Student: The target is an E2 ubiquitin-conjugating enzyme from Rhabditomorpha: MGEPQASLLLKKQLAELRRLPVEGFSAGLVNDDDIYKWEVLVIGPPDTLYEGGFFKAILDFPKDYPQKPPKMKFVSEIWHPNIDKDGHVCISILHDPGDDKWGYERPEERWLPVHTVETILLSVISMLADPNFESPANVDAAKMQRENYAEFKKRVAACVRKSQEE

The starting design is a 64-residue minibinder: MSRERIARKRLFRLVAMYRYLQFLAKRMKKVKNGKKKRRIRRRYLRFKKIYLRKVEKFRRFLRQ

In silico complex, binder last:
Amino acid sequence: MGEPQASLLLKKQLAELRRLPVEGFSAGLVNDDDIYKWEVLVIGPPDTLYEGGFFKAILDFPKDYPQKPPKMKFVSEIWHPNIDKDGHVCISILHDPGDDKWGYERPEERWLPVHTVETILLSVISMLADPNFESPANVDAAKMQRENYAEFKKRVAACVRKSQEE
Amino acid sequence: MSRERIARKRLFRLVAMYRYLQFLAKRMKKVKNGKKKRRIRRRYLRFKKIYLRKVEKFRRFLRQ
């Protein structure tokens, strides 16, 4: 009967992003019937290796949003230490403080209900510019960036060009 | 997925691409370093070609 709190909040956040667009991404719904599943284009920041990329990602929101964070997965191929090979974004802001899997992270660095889709996407854009090497999700990308930067740049450039052609 | 939904998704991406071209054009006007300005211009022209090709594909999709 009444619309769930999460659905109302997500509709509000989507409307705000459409009214006041944020440079660096564009957001919409995968299906107009499902407010819980968003399609996002993350635009590679200027002066980074990802510059000019148009990386598609999916945000999958839980029914108890904003008490729990969404999961974010890149569908576009992207080579980055904090994005695993399946495309899952692995940054602390998306991690529930109560999740034992991320127990090595400080609770204040993890998900807080005050976060919005905008703060999530801004954090992801920041991650592209400044990777976290403390616990990489893609060990091969982290190793390549550290030990063979020329090859890392080529691999990222290929991702950028592929994303533009998608 | 319906043709209208496909069209809306493709248009959404094209609008985002166009806005990025505008961003690059504005950045070229502000950058004074000749090498950096030339690099941005090359990115702009390359991306514009991709954009225009996608616009043409979208127009064909709308016809049939």
């Amino acid at each position: 009967m009444g619309e769930p709190q999460a659905s109302l909040l997500l509709k509000k956040q989507l409307a705000e992003l459409r009214r006041l667009p944020v440079e660096g991404f564009s957001a919409g719904l995968v299906n107009d019937d499902d407010i819980y599943k968003w399609e996002v284009l993350v635009i590679g920041p200027p002066d980074t290796l990802y510059e000019g990329g148009f990386f598609k990602a999916i945000l999958d929101f839980p029914k108890d949003y904003p008490q729990k964070p969404p999961k974010m997965k890149f569908v576009s191929e992207i080579w980055h230490p904090n994005i695993d090979k399946d495309g899952h974004v692995c940054i602390s802001i998306l991690h529930d403080p109560g999740d034992d899997k991320w127990g090595y992270e400080r609770p204040e660095e993890r998900w807080l209900p005050v976060h919005t889709v905008e703060t999530i996407l801004l954090s992801v854009i920041s991650m592209l510019a400044d990777p976290n090497f403390e616990s990489p999700a893609n060990v091969d990308a982290a190793k390549m960036q550290r030990e063979n930067y020329a090859e890392f740049k080529k691999r990222v450039a290929a991702c950028v060009r592929k994303s533009q052609e998608e | 997925m319906s043709r209208e939904r496909i069209a809306r998704k493709r248009l959404f991406r094209l609008v985002a691409m166009y806005r990025y071209l505008q961003f690059l054009a504005k950045r070229m006007k502000k950058v004074k370093n000749g090498k950096k300005k030339r690099r941005i211009r090359r990115r702009y022209l390359r991306f514009k070609k991709i954009y225009l090709r996608k616009v043409e594909k979208f127009r064909r999709f709308l016809r049939q």

Where do they meet?

Tutor: All structures and binding outcomes here are computed, not measured. Binder helix 1 lies across the target's strands, including hydrophobic L41, I43 and F54, while helix 2 reaches the target's last residues, Q164 to E166. Acidic target residues D32, E39, D47 and E51 surround the site.

Student: Binder R27 forms salt bridges with target D47 and E51, and binder K54 hydrogen-bonds to the backbone of target E165 and E166. Is R27H+K54N predicted to improve on the start?

Tutor: No, it is a step backward. The mutant has no reliable placement on the target. Losing positive charge beside acidic residues may be why, though the edits cannot be separated.

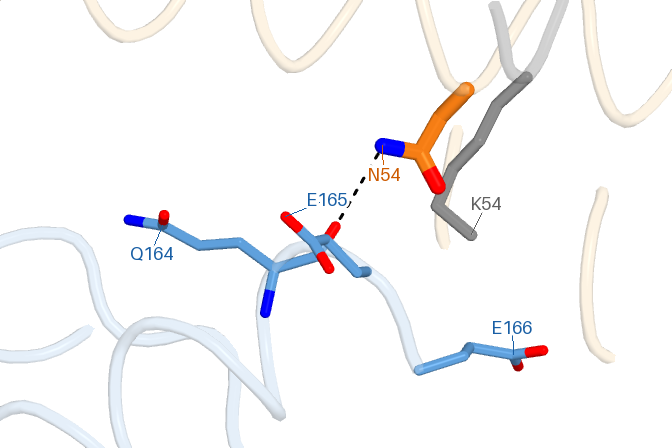
K54N near target Q164, E165 and E166, with the old side chain gray, the new orange and target residues blue. Dashes in these pictures mark polar contacts in a single prediction; some don't hold up in repeat predictions, and the text doesn't count them.

Student: Binder R13, on helix 1, touches target L41 and hydrogen-bonds to the target backbone at F54, S163 and E166. Does R13F increase binding, decrease it or leave it unchanged?

Tutor: Predicted binding decreases, and the bound arrangement is uncertain. Phenylalanine's side chain cannot donate those hydrogen bonds, which probably matters.

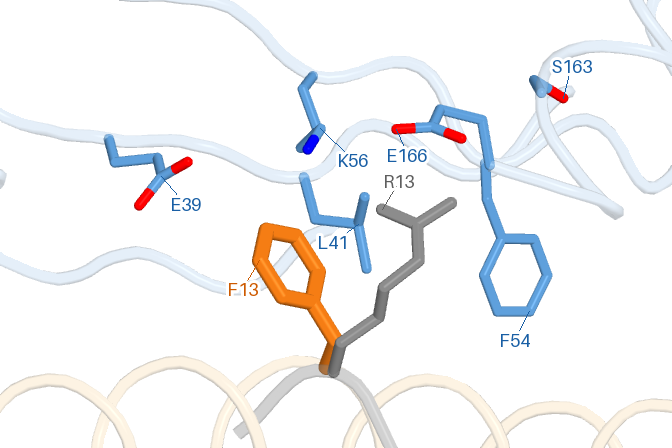
R13F amid target L41, F54, S163 and E166.

Student: And R13M, replacing the same arginine: tighter, looser or the same?

Tutor: Looser, as modelled, again with no dependable structure. Methionine is long and flexible but uncharged, so reach alone seems insufficient.

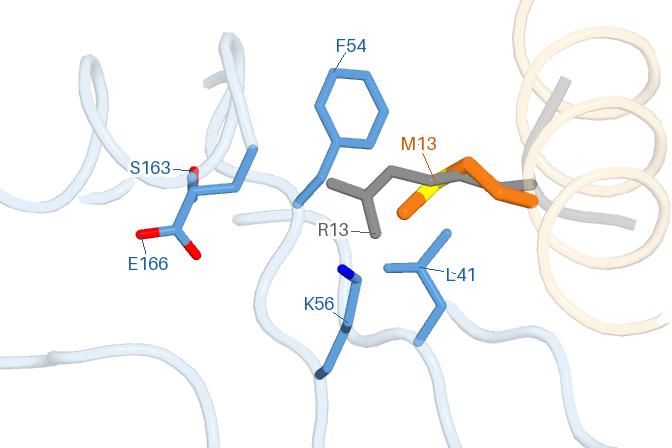
R13M amid target L41, F54, S163 and E166.

Student: On helix 1, R8 pairs with target D32, and A16 grazes target S26, L41 and F54. Is R8K+A16P an improvement?

Tutor: Yes, a large predicted one, and this becomes the working design. K8 keeps the salt bridge, and P16 rests against target L41, I43 and F54. Binder F12 adds contacts with target E39 and V40, and R13 gains a salt bridge to target E166 while leaving L41. Closer packing on the strands may help, although proline usually strains a helix and neither edit is tested alone.

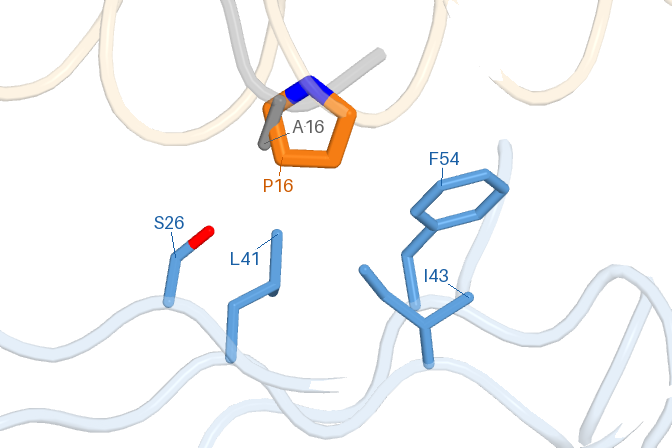
A16P facing target S26, L41, I43 and F54.

Student: Binder R13 holds the target backbone and E166. On helix 2, F47 lies against target F54 and Q164, while F58 has no lasting contact. Does R13F+F47I+F58Y leave binding intact?

Tutor: No, it is predicted to impair binding. F13 meets target L41 and K56 without arginine's polar bonds, I47 only skims the surface, and Y58 stays free. The earlier R13F result makes that edit the likely culprit.

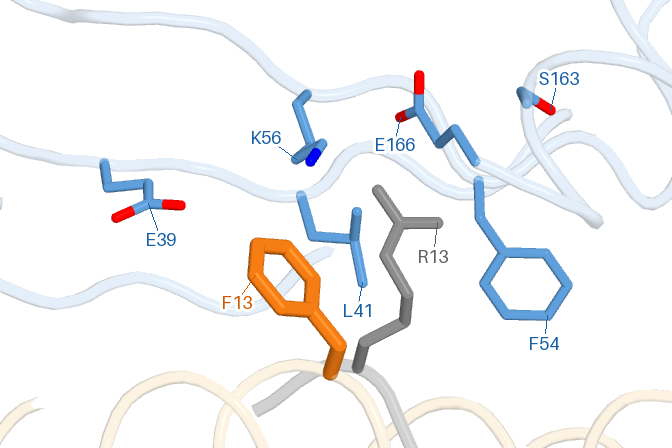
R13F near target L41, F54, K56 and E166.

Student: From those same contacts, would R13Y+F47H improve on the working design?

Tutor: No, the prediction is a large step backward, with no trustworthy placement. Plausibly, it loses both arginine's bonds and some hydrophobic cover for target F54.

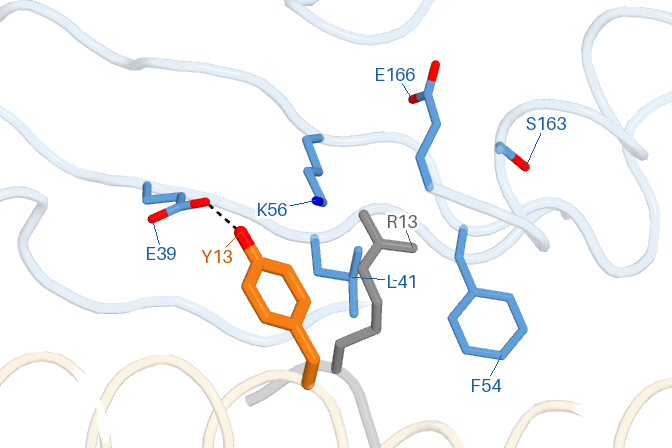
R13Y near target L41, F54, S163 and E166.

Student: Binder R43, on helix 2, forms a salt bridge with target E51. How would you classify R43L?

Tutor: Predicted binding increases greatly, and the edit joins the working design. L43 nestles against target E51 and G52, while binder Y20 gains contact with target I43 and a hydrogen bond to the G52 backbone. Compact packing apparently suits this loop better than a flexible charge pair.

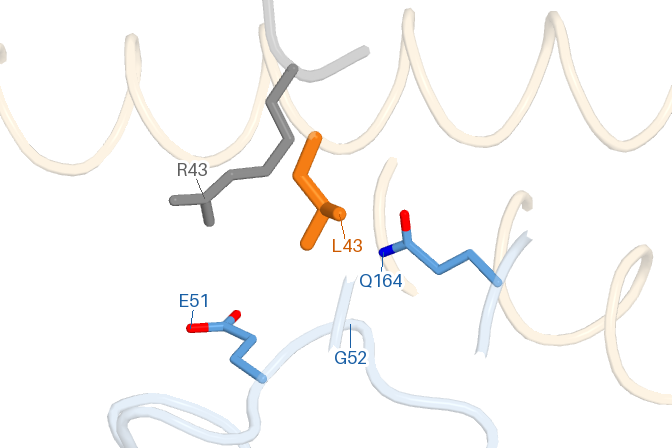
R43L beside target E51, G52 and Q164.

Student: Binder R13 bonds to the target backbone at F54, S163 and E166, and binder F23 touches target E23. What is the verdict on R13K+F23L?

Tutor: Looser, by prediction. K13 keeps the bonds to S163 and E166 but not F54, L23 loses steady contact, and binder R27 parts from target D47. Either edit could be responsible.

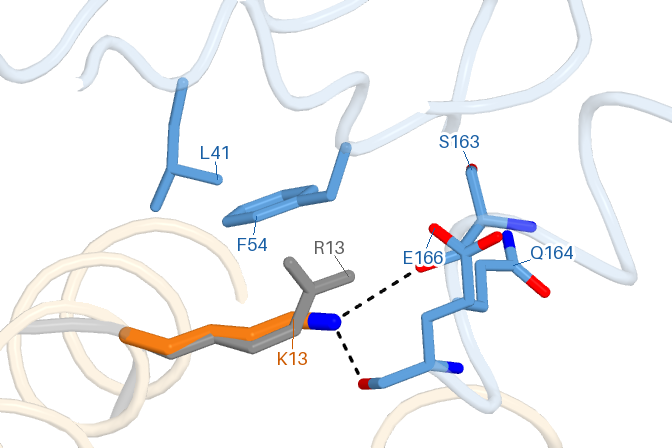
R13K among target L41, F54, S163 and E166.

Student: Binder R5 brushes target N31, P16 now sits on target S26 and L41, and F47 on target F54 and Q164. Does R5Q+P16A+F47I represent an improvement?

Tutor: Yes, predicted binding improves, and all three edits carry forward. Q5 and A16 make only glancing contact, while I47 keeps phenylalanine's partners. R13 regains a salt bridge to target E166 but loses its bond to F54. These contacts do not clearly explain the gain, but proline is evidently dispensable here.

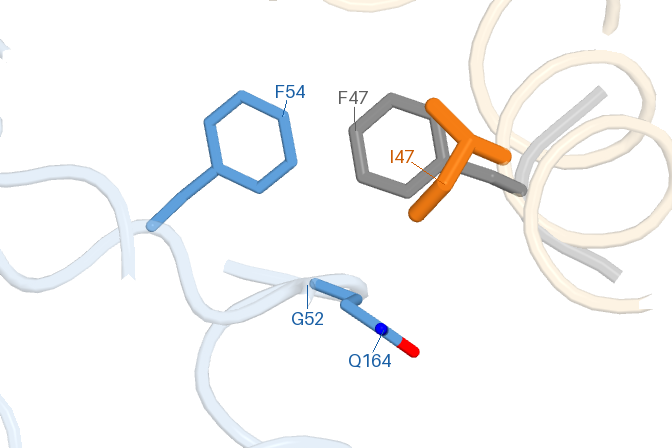
F47I beside target G52, F54 and Q164.

Student: Binder I47 covers target F54 and Q164, I50 meets target Q164 and E165, and K54 holds the target's terminal backbone. Does binding survive I47S+I50Y+K54R intact?

Tutor: No, it is expected to suffer badly, and no convincing complex emerges. Serine may strip away hydrophobic packing, or the larger residues may crowd the target's end.

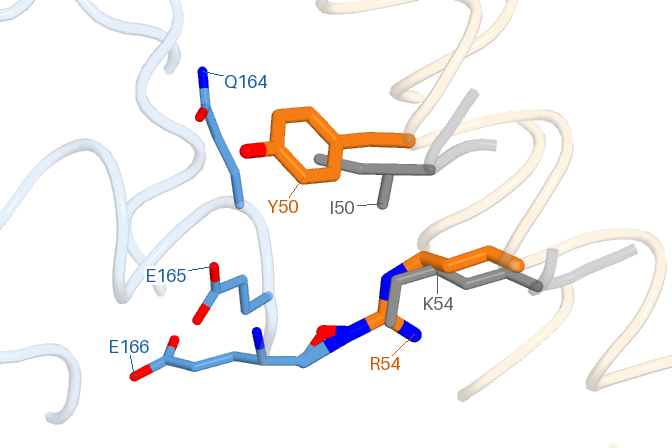
I50Y and K54R beside target Q164, E165 and E166.

Student: Binder R13 bonds to target S163 and E166, and I47 covers target F54. Is R13G+I47G predicted to beat the working design?

Tutor: No, it falls far behind, with its position unresolved. Glycine removes both side chains and probably destabilizes the helices too.

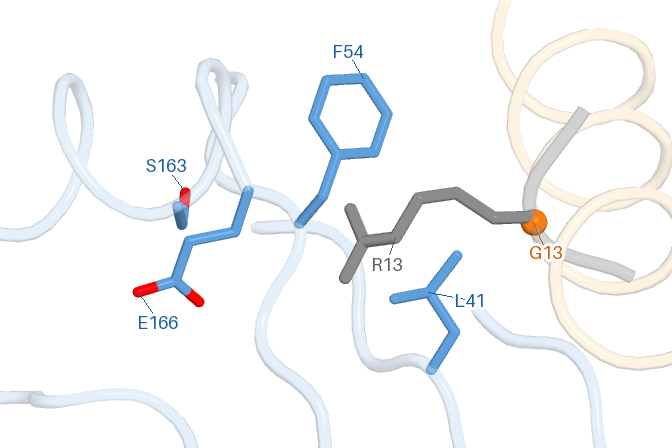
R13G near target L41, F54, S163 and E166.

Student: Binder Q5 hardly reaches target N31. Does Q5E raise binding, lower it or neither?

Tutor: Predicted binding is about unchanged, so Q5 stays. E5 is just as peripheral, which probably explains the tolerance.

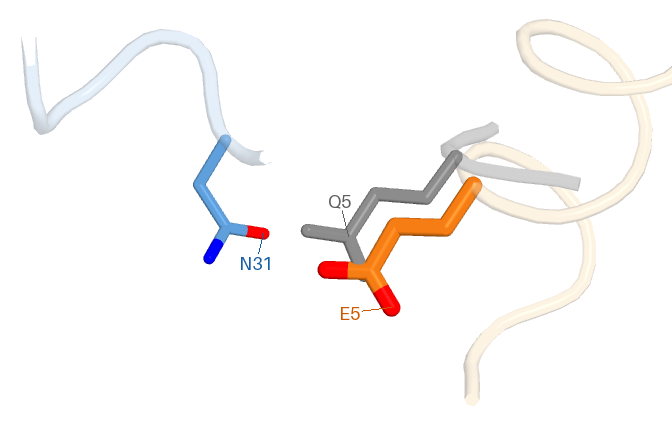
Q5E near target N31.

Student: Binder R39, on helix 2, pairs with target D47 and E51. Is R39P tighter, looser or the same?

Tutor: About the same in the prediction, and it is not kept. P39 has no stable contact, and binder K36 also loses its salt bridge to target D47. These charge pairs seem to add little, perhaps because binder R27 serves the same acids.

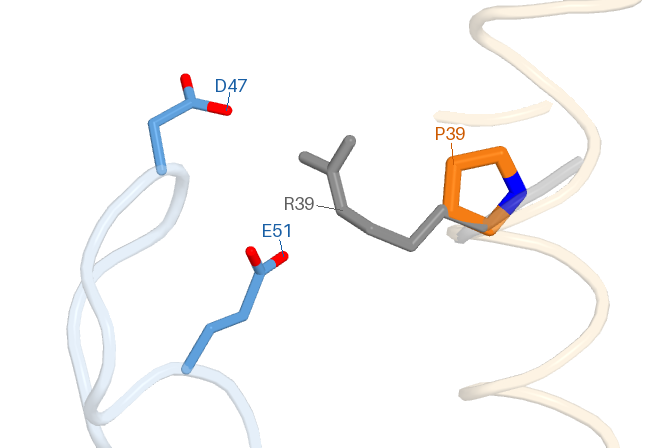
R39P near target D47 and E51.

Student: Binder L43 rests on target E51 and G52, and K54 bonds to the backbone of target E165 and E166. Is L43D+K54R an improvement?

Tutor: No, a large predicted regression. R54 keeps those bonds, but D43 puts negative charge beside target E51. Repulsion is the likelier cause, though neither edit is isolated.

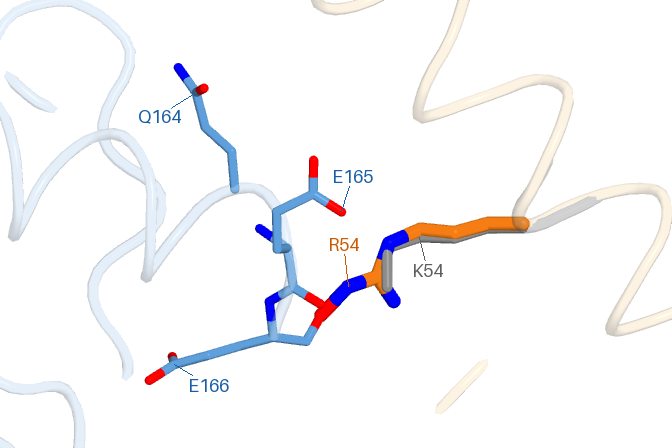
K54R beside target Q164, E165 and E166.

Student: Binder R13 touches target L41, bonds to the target backbone and pairs with E166. Does R13Q leave binding intact?

Tutor: No, modelled binding weakens. Q13 retains only the hydrogen bond to the E166 backbone, suggesting that a shorter, neutral donor cannot do arginine's job.

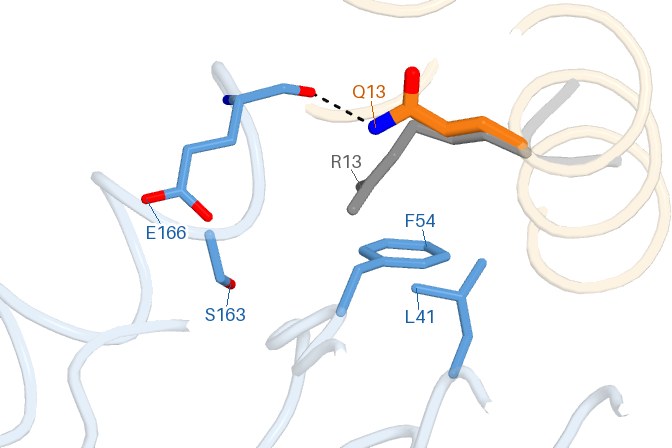
R13Q among target L41, F54, S163 and E166.

Student: Binder K9, on helix 1, pairs with target E39 and bonds to the backbone of target V30. Would K9R be a step forward?

Tutor: No, the predictions are roughly equal, so K9 stays. R9 keeps the salt bridge, loses the V30 bond and approaches positive target K56. New packing of binder F12 against target E39 may compensate.

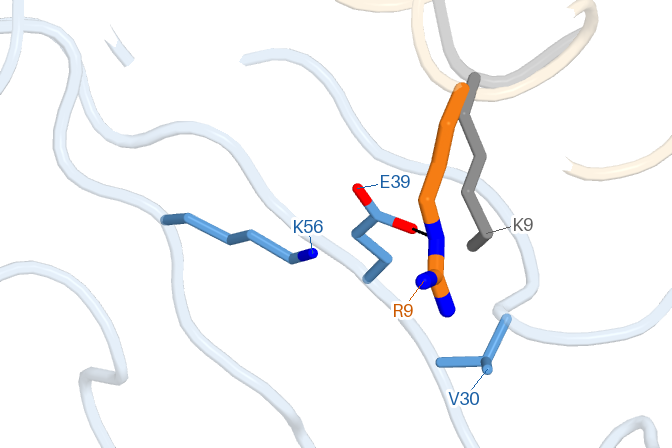
K9R near target V30, E39 and K56.

Student: Binder F23 now just grazes target E23 and P46, while L43 sits on target E51 and G52. How does F23Y+L43F affect binding?

Tutor: Predicted binding decreases sharply. Y23 lies against target E23 and F43 keeps leucine's partners, so the contacts do not explain the drop.

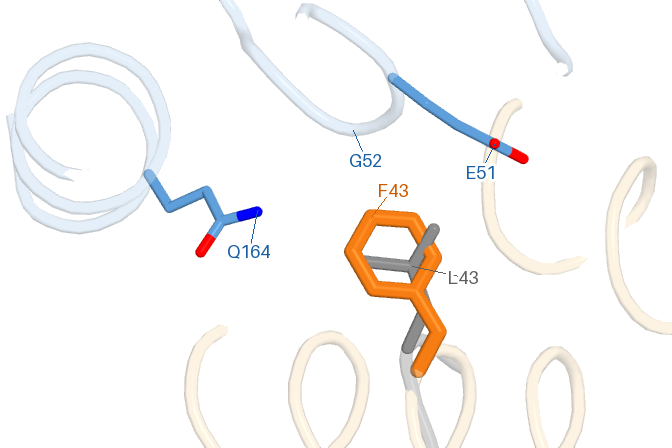
L43F beside target E51, G52 and Q164.

Student: Binder K8 pairs with target D32, R46 bonds to target Q164 while touching positive R161, and I50 meets target Q164 and E165. Your verdict on K8E+R46E+I50T?

Tutor: Much looser, as computed. E8 faces a like charge in target D32, E46 disengages despite the nearby target arginine, and T50 scarcely reaches its partners. Repulsion and lost packing may both contribute.

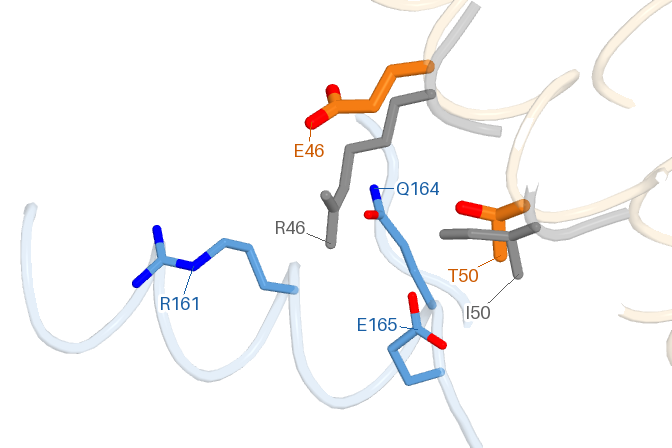
R46E and I50T near target R161, Q164 and E165.

Student: Which design is best overall?

Tutor: The one carrying R5Q+R8K+R43L+F47I, with a confident interface and predicted binding far better than the start's: MSREQIAKKRLFRLVAMYRYLQFLAKRMKKVKNGKKKRRIRRLYLRIKKIYLRKVEKFRRFLRQ

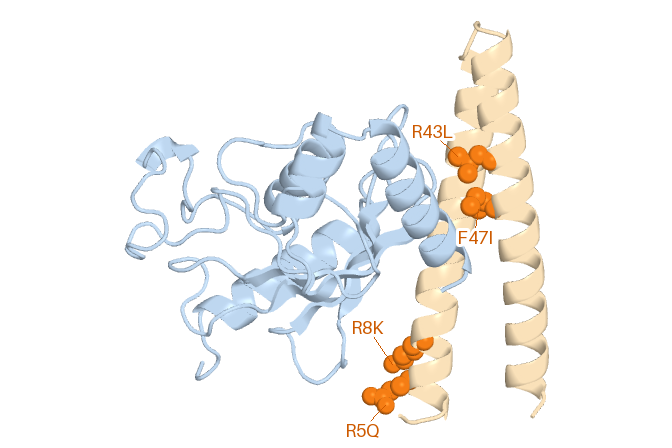
The final complex, with the target pale blue, the binder pale orange and side chains that differ from the start as orange spheres.

Student: What does this target want from a binder?

Tutor: The predictions favor arginine at binder position 13, offering charge and hydrogen bonds to target S163 and E166. Every mutant replacing it fares worse. They also favor hydrophobic cover of the target's strands, supplied by binder F12, M17, Y20 and I47, although the first three are never varied. Leucine at binder position 43, against target E51 and G52, gives the clearest gain from a single edit.

Around that core, the favored design keeps I50 against the target's end and positive K8, K9, R27, R53 and K54 facing acidic residues. Binder positions 5 and 39 appear tolerant. The predictions argue against acids facing target D32 or E51, very small or polar residues at binder position 47, and aromatics at 43 or 50, though each of those warnings comes from combined edits.